The surface this nanobody covers runs along a stretch near its target's N-terminus, across one face of a helix and onto a neighbouring acidic loop. The target is the ATPase subunit of the glycine betaine/L-proline ABC transporter from Enterobacteriaceae, possibly just one domain of it.

Target sequence: MQAGDVTDQQPTITVQRSTPLQEAFATMDDNDMRSVTVVDEDGKPLGFVKRREARGATGRCEEMLHTFKVTGKAEENLRVVLSKLYEHNTVWMPIVDEEGRYSGEISQDYIADYLSSGRTRRRLNP

Starting binder: QVQLQESGGGLVQAGGSLRLSCAASGRSIEYLAMGWFRKAPGKEREFVAAISSSSGTTYYADSVKGRFAFSRDNAKNTVYLQMNSLKPEDTAVYYCVASYGNYGRWDREVKYQYWGQGTQVTVSS

A model of the two together, with the target as the first chain:
């Protein structure tokens, strides 16, 4: 089972580097997210913005980026992805396709949830 | 919040044309990938077309390529689906959709966070 098999079945939400932080906050608020991946003009991940830090902030997302510790590839086996999470002491990472474009993200909790609920999304966003 | 309102559906004879519109509110469509899905009676909902947020590149289901043209007007916060050479099998409710983060899985419903209420297109023989 590859990381892309998981990310193909999840919603994906990003903002762009030039997106105002107020818009990124609204995006996270609309979708009940603690953070959101920031992409460049080609959809390649640059980092992420945290909801708490975006609240009431001015400027663009690229001015407040947190960097990813590690990135996974859609063709990687889930065992490799889990090993990467452990090795880099992180609970989640972005997944990219063959062109480096954001395909989604994977966490230990999301993989467990995916395996228990199958390939289709069964949960409403809280 | 993003809200999507479709218009332009109706009854048309086979071979005719219609233009569907989808007006977005709450957010600028320039940061969104937009798309269309359709649901015909007795069939599952299917992908029709998508337009990327950044490049404006369009993607089409094989069944509509060459007949449908998808475009956007950022100034009006509206997208359009020009539907030409319509066939009875194009009869369906057409749904406008929007996504913040879809860059290559255009036919996956789960990738679209916002859905309109739908507009009926009926193509008679």
């Amino acid at each position: 089972m590859q990381a892309g098999d998981v990310t193909d079945q999840q919603p994906t939400i990003t903002v762009q580097r030039s997106t105002p932080l107020q818009e990124a906050f609204a995006t996270m608020d609309d979708n009940d997210m603690r953070s959101v991946t920031v992409v460049d003009e080609d959809g390649k991940p640059l980092g992420f913005v945290k909801r708490r830090e975006a609240r009431g902030a001015t400027g663009r997302c690229e001015e407040m980026l947190h960097t990813f510790k590690v990135t996974g590839k859609a063709e990687e086996n889930l065992r490799v992805v889990l090993s990467k999470l452990y090795e880099h002491n992180t609970v989640w990472m972005p997944i990219v396709d063959e062109e480096g474009r954001y395909s989604g993200e994977i966490s230990q909790d999301y993989i467990a949830d995916y395996l228990s609920s199958g390939r289709t999304r069964r949960r409403l966003n809280p | 919040q993003v809200q999507l309102q479709e218009s332009g559906g109706g009854l048309v004879q086979a071979g005719g044309s219609l233009r569907l519109s989808c007006a977005a509110s709450g957010r600028s469509i320039e940061y969104l990938a937009m798309g269309w899905f359709r649901k015909a009676p007795g069939k599952e909902r299917e992908f029709v077309a998508a337009i990327s947020s950044s490049s404006g590149t369009t993607y089409y289901a094989d069944s509509v390529k060459g007949r449908f043209a998808f475009s956007r007007d950022n100034a009006k916060n509206t997208v359009y689906l020009q539907m030409n050479s319509l066939k009875p099998e194009d009869t369906a409710v057409y749904y406008c959709v929007a996504s913040y983060g879809n860059y290559g899985r255009w036919d996956r419903e789960v990738k679209y966070q916002y859905w309109g209420q739908g507009t009926q297109v009926t193509v008679s023989s």

Residues are numbered sequentially along each chain, not by an antibody scheme. All structures and outcomes here are computed; none comes from an experiment.

At the start, the binder's CDR3 loop follows the target from Thr7 to Thr14, with binder Arg105 forming a salt bridge to Asp8. In CDR1, Arg27 pairs with the target helix's Glu23 and Asp30, while Ser54 of CDR2 meets target Glu41.

What happens with Y31W+Y103F, aromatic swaps in CDR1 and CDR3? Predicted affinity rises, and both are kept. Binder Tyr31 touched only target Pro20, whereas the larger tryptophan also covers Gln16, Ser18, Thr19 and Glu23. Binder Phe103, lacking a hydroxyl, gives up a hydrogen bond to target Thr14 and moves onto Thr12, while binder Gly101 gains backbone pairing with Thr14. Neither mutation can take the credit alone.

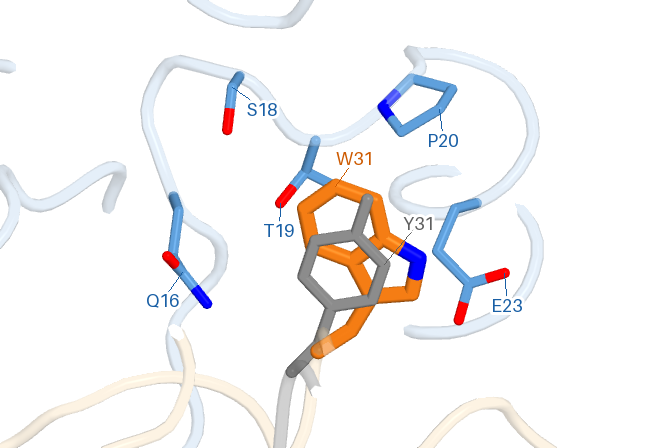
Y31W beside target Gln16, Ser18, Thr19, Pro20 and Glu23, with the old side chain gray, the new one orange and target residues blue. Each close-up shows one of several predicted models, with close polar atoms joined by dashes; the description keeps to bonds found in a majority of the models.

How does N102L+Q113H, both in CDR3, fare? It is expected to hurt and is dropped. Binder Leu102 rests on target Thr12 without the backbone hydrogen bond asparagine made to Thr14, and binder His113 trades contact with target Ile13 for a hydrogen bond to Asn31. Backbone pairing with target Thr14 and Tyr102 also goes, suggesting a less well seated loop.

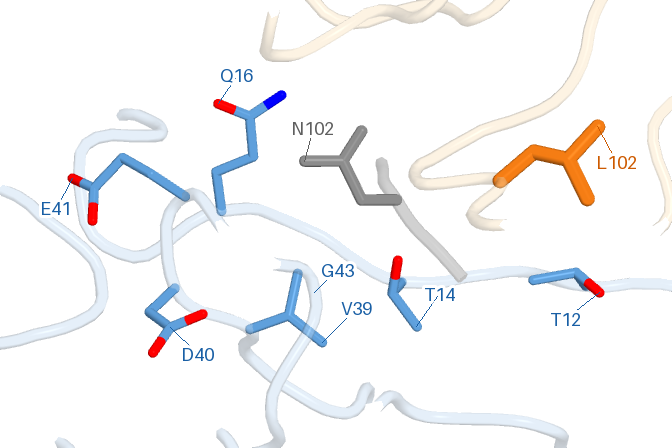
N102L with target Thr12, Thr14, Gln16 and Val39 among the surrounding residues.

What about S54E in CDR2? Predicted affinity holds about level, so serine stays. The longer glutamate retains the hydrogen bond to target Gln16 and adds one to Ser18, but CDR3 loses some packing against target Asp8, Pro11 and Thr12. These changes may cancel.

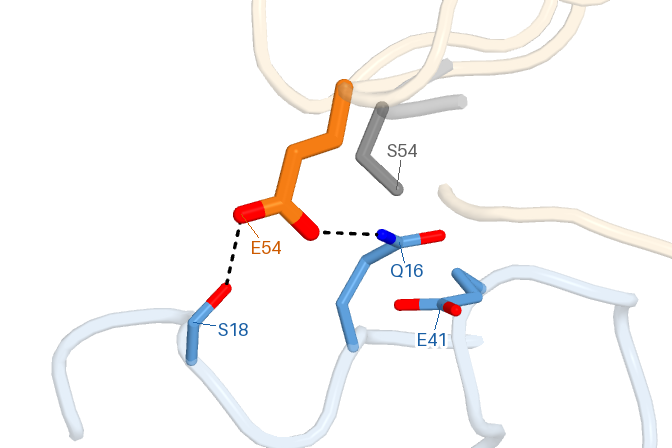
S54E near target Gln16, Ser18 and Glu41.

Does N102D, turning a CDR3 amide into an acid, change anything? The predicted effect is positive, making this the best design so far. Aspartate has nearly asparagine's shape and preserves its backbone hydrogen bond to target Thr14. The only new contact lies elsewhere, between binder Ser54 and the backbone of target Glu41, so the contacts explain little of the gain.

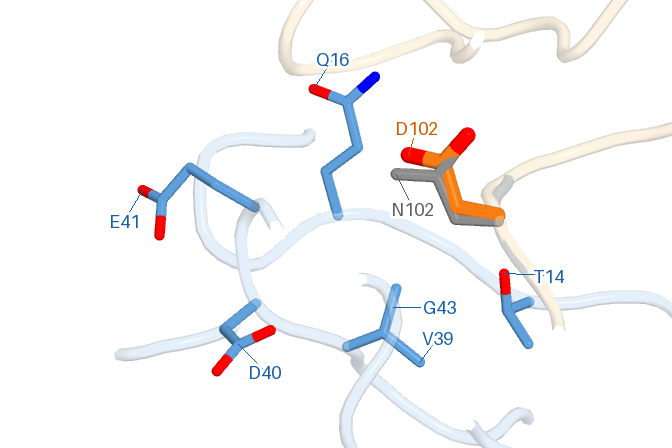
N102D with target Thr14, Gln16, Val39, Asp40, Glu41 and Gly43.

What follows when F103S removes a ring from CDR3? Predicted affinity falls, and phenylalanine remains. Serine still touches target Thr12, but binder Ser99 and Gly101 lose their hydrogen bonds to the target backbone at Thr12 and Thr14. New contacts form elsewhere, yet the result suggests that the ring helps hold the loop in place.

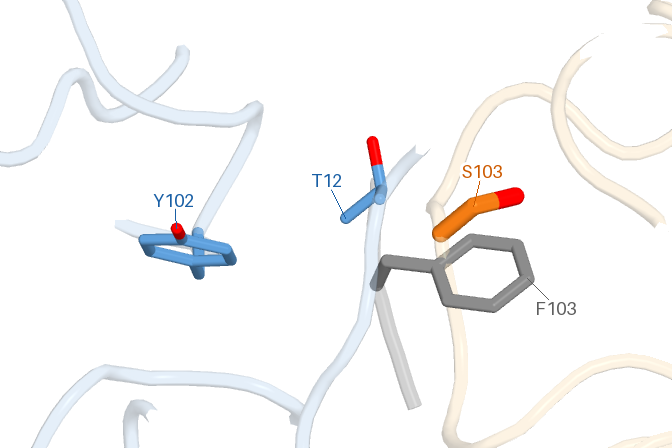
F103S alongside target Thr12 and Tyr102.

And R105H, further along CDR3? This mutation is expected to hurt, so it is set aside. Binder Arg105 packed against target Asp8 and made salt bridges with Asp8 and Glu98. Histidine, shorter and mostly neutral, offers just a hydrogen bond to Asp8, probably a poorer match for this acidic patch.

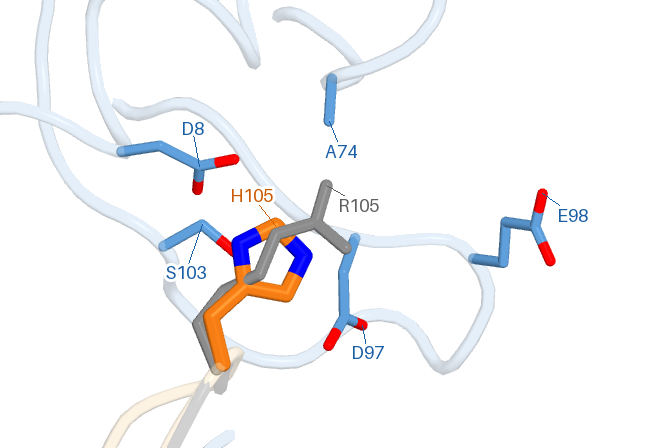
R105H near target Asp8, Ala74, Asp97, Glu98 and Ser103.

What does S53R+Y59R+G101E+V110A do across CDR2 and CDR3? Predicted affinity drops sharply, and none of it is retained. The pose shifts, with binder Arg53 hydrogen bonding to target Thr14 where serine bonded to Gln16. Binder Glu101 engages target Thr12 but loses glycine's backbone pairing with Thr14. Binder Ala110 only grazes target Pro11, where valine covered Gln9 through Pro11, and binder Arg59 finds no lasting partner. Extra bulk or lost packing could each contribute.

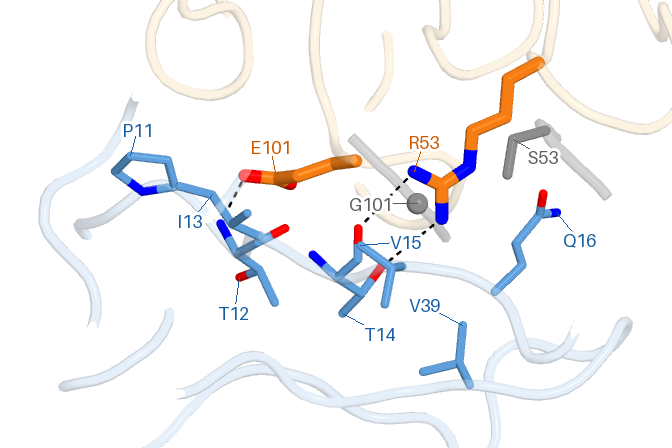
S53R+G101E against target Pro11 through Gln16 and Val39.

What does S53A+S99G+G104A+W106Y do in those same loops? It is expected to help, and the whole set carries forward. Binder Ala104 keeps glycine's backbone pairing with target Tyr102 and adds packing on target Ser103. The binder's Ala53 and Gly99 surrender hydrogen bonds to target Gln16 and Thr12 respectively, and its Tyr106 loses tryptophan's faint contact with target Arg101. Meanwhile binder Arg108 and Lys111 gain contacts with target Asp8. A snugger CDR3 is plausible, though no single mutation is isolated.

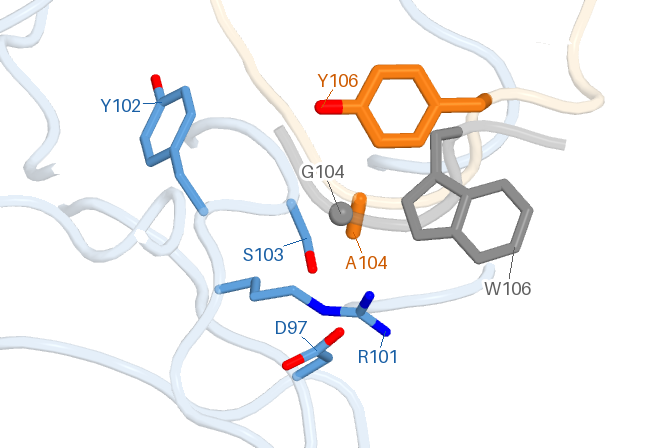
G104A+W106Y beside target Asp97, Arg101, Tyr102 and Ser103.

How does CDR3 respond to R105L? The predicted effect is strongly negative, and arginine stays. Leucine still lies against target Asp8 but cannot form a salt bridge. Binder Arg108 takes up one instead, giving up its hydrogen bond to that residue's backbone. A nearby charge apparently cannot replace the one at binder position 105.

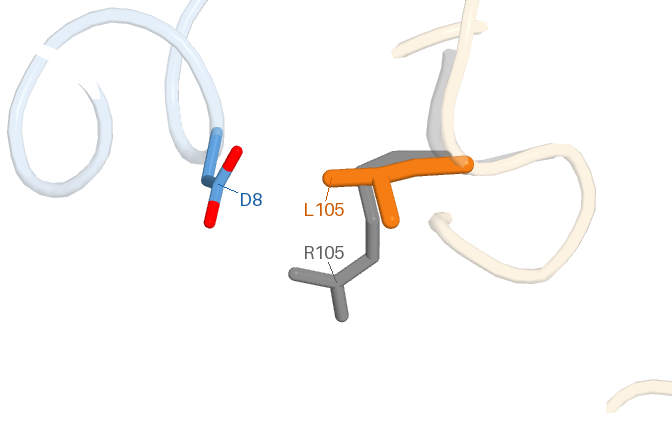
R105L next to target Asp8.

What comes of W31N+S54Y+F103S+R105M, spanning all three loops? Predicted affinity falls steeply, and the variant is discarded. It cannot be placed reliably on the target, so its contacts are unknown. The replaced side chains had met the target's Pro20 patch, Glu41, Thr12 and Asp8. Earlier results make the changes at binder positions 103 and 105 likely contributors.

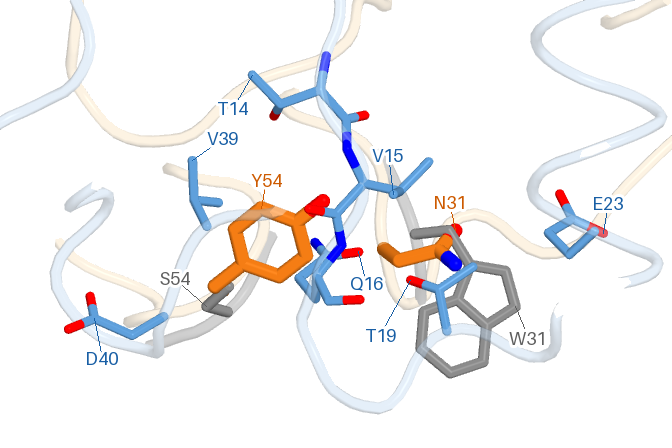
W31N+S54Y laid onto the earlier design's pose, near target Thr14, Gln16, Thr19, Glu23 and Val39.

Does Y100L in CDR3 make a difference? The predicted effect is roughly neutral, and tyrosine is retained. Leucine keeps the packing on target Ile13 and the backbone pairing with Thr14, though it no longer reaches Thr27, and binder Gly101 loses its own pairing. An aromatic ring seems dispensable here.

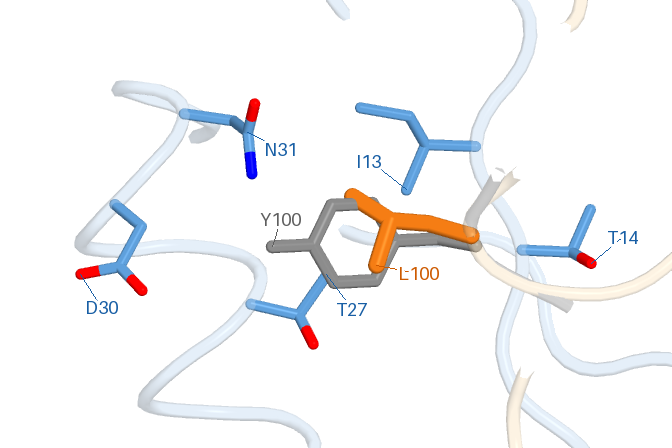
Y100L with target Ile13, Thr14, Thr27, Asp30 and Asn31.

What if W31Y restores the original CDR1 residue? Predicted affinity hardly moves, and tryptophan stays. Tyrosine now covers target Thr19, Pro20 and Glu23, missing only Ser18, while the backbone of binder Glu30 gains a hydrogen bond to target Gln16. Either ring appears adequate. The first variant's gain may therefore owe more to Y103F, although the surrounding sequence has since changed.

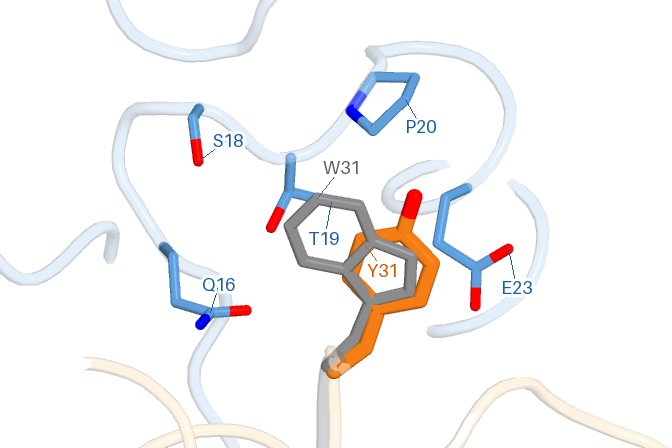
W31Y beside target Gln16, Ser18, Thr19, Pro20 and Glu23.

Where does E30R+S55T+Y100Q+R105S, touching every loop, lead? It is expected to hurt badly and is not adopted. Binder Arg30 has no stable partner, where glutamate brushed target Gln16, and binder Thr55 settles more closely on target Glu41. Binder Gln100 preserves tyrosine's contacts. Binder Ser105, however, reduces the salt bridge and packing at target Asp8 to a hydrogen bond, the likeliest cause given the other replacements of that arginine.

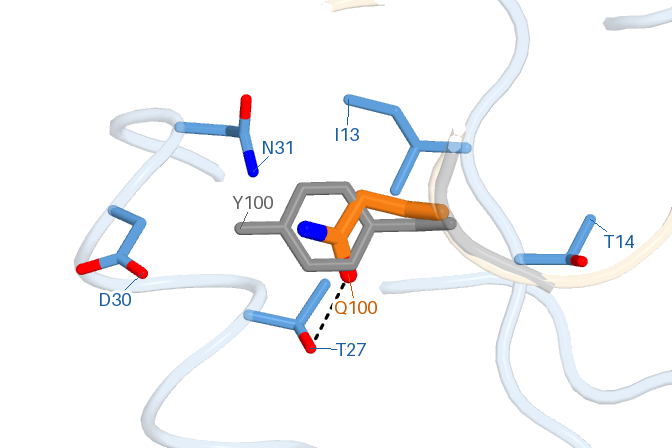
Y100Q near target Ile13, Thr14, Thr27, Asp30 and Asn31.

How about Y100F+R108S within CDR3? Predicted affinity declines, leaving the best design so far unchanged. Binder Phe100 makes the same contacts as tyrosine. Binder Arg108 had hydrogen bonded to target Gln9 and the Asp8 backbone, whereas serine scarcely reaches Asp8, and binder Lys111 loses its packing there too. This points toward R108S without proving it.

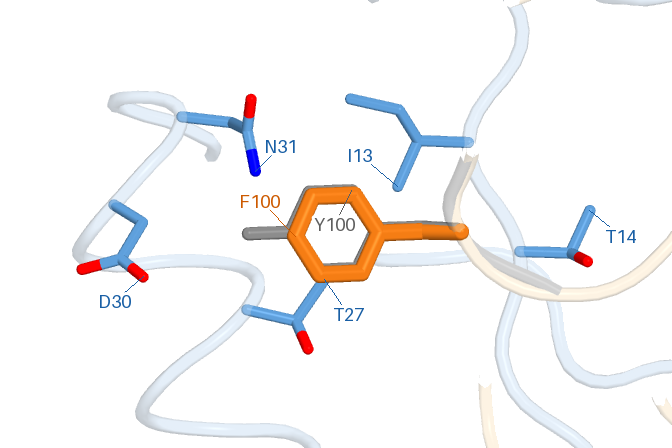
Y100F alongside target Ile13, Thr14, Thr27, Asp30 and Asn31.

What is the effect of Y100W+F103L, enlarging one CDR3 side chain and shrinking another? The prediction is negative, and neither is kept. Binder Trp100 still meets target Ile13, Thr14 and Thr27, and binder Leu103 still meets target Thr12. Binder Arg108 loses its hydrogen bond to the target backbone, while binder Arg27 and Gln113 gain such bonds. The contacts give no clear explanation.

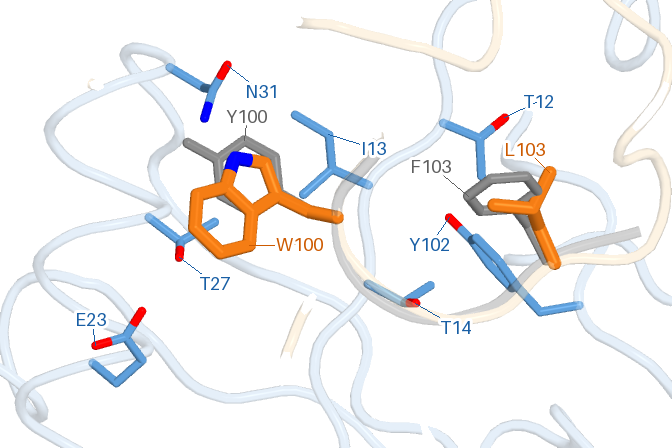
Y100W+F103L among target Thr12, Ile13, Thr14, Thr27 and Tyr102.

The best design overall carries Y31W+S53A+S99G+N102D+Y103F+G104A+W106Y. Its predicted affinity is far above that of the start, and its interface is modelled with confidence.

Final binder: QVQLQESGGGLVQAGGSLRLSCAASGRSIEWLAMGWFRKAPGKEREFVAAISASSGTTYYADSVKGRFAFSRDNAKNTVYLQMNSLKPEDTAVYYCVAGYGDFARYDREVKYQYWGQGTQVTVSS

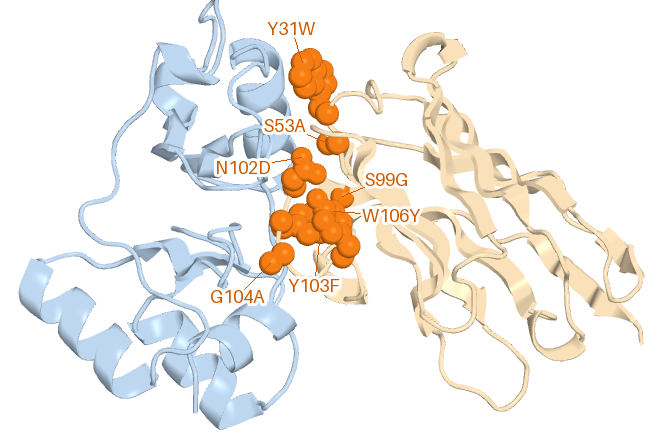
The whole final complex, with the target pale blue, the binder pale orange and side chains that differ from the start as orange spheres.

For this target, the predictions favor a CDR3 that brings positive side chains to target Asp8 and its neighbours. Arginine at binder position 105 is the clearest preference, with the binder's Arg108 and Lys111 adding hydrogen bonds and its Val110 covering target Gln9 through Pro11. The same loop pairs its backbone with target Thr14 and Tyr102, and fares best with binder Asp102 and Phe103, flanked by small residues at 101 and 104, though those were changed only in combinations.

In CDR1, the predictions accept tryptophan or tyrosine at position 31 over target Pro20, while binder Arg27, never varied, pairs with the acidic helix. Binder position 100 tolerates tyrosine or leucine against target Ile13, and position 54 serine or glutamate. The predictions disfavor removing the charge at binder position 105 or the ring at 103 and, less certainly, shortening the side chains at 108 and 110 or crowding target Thr14 with bulkier residues at binder positions 53, 101 and 102.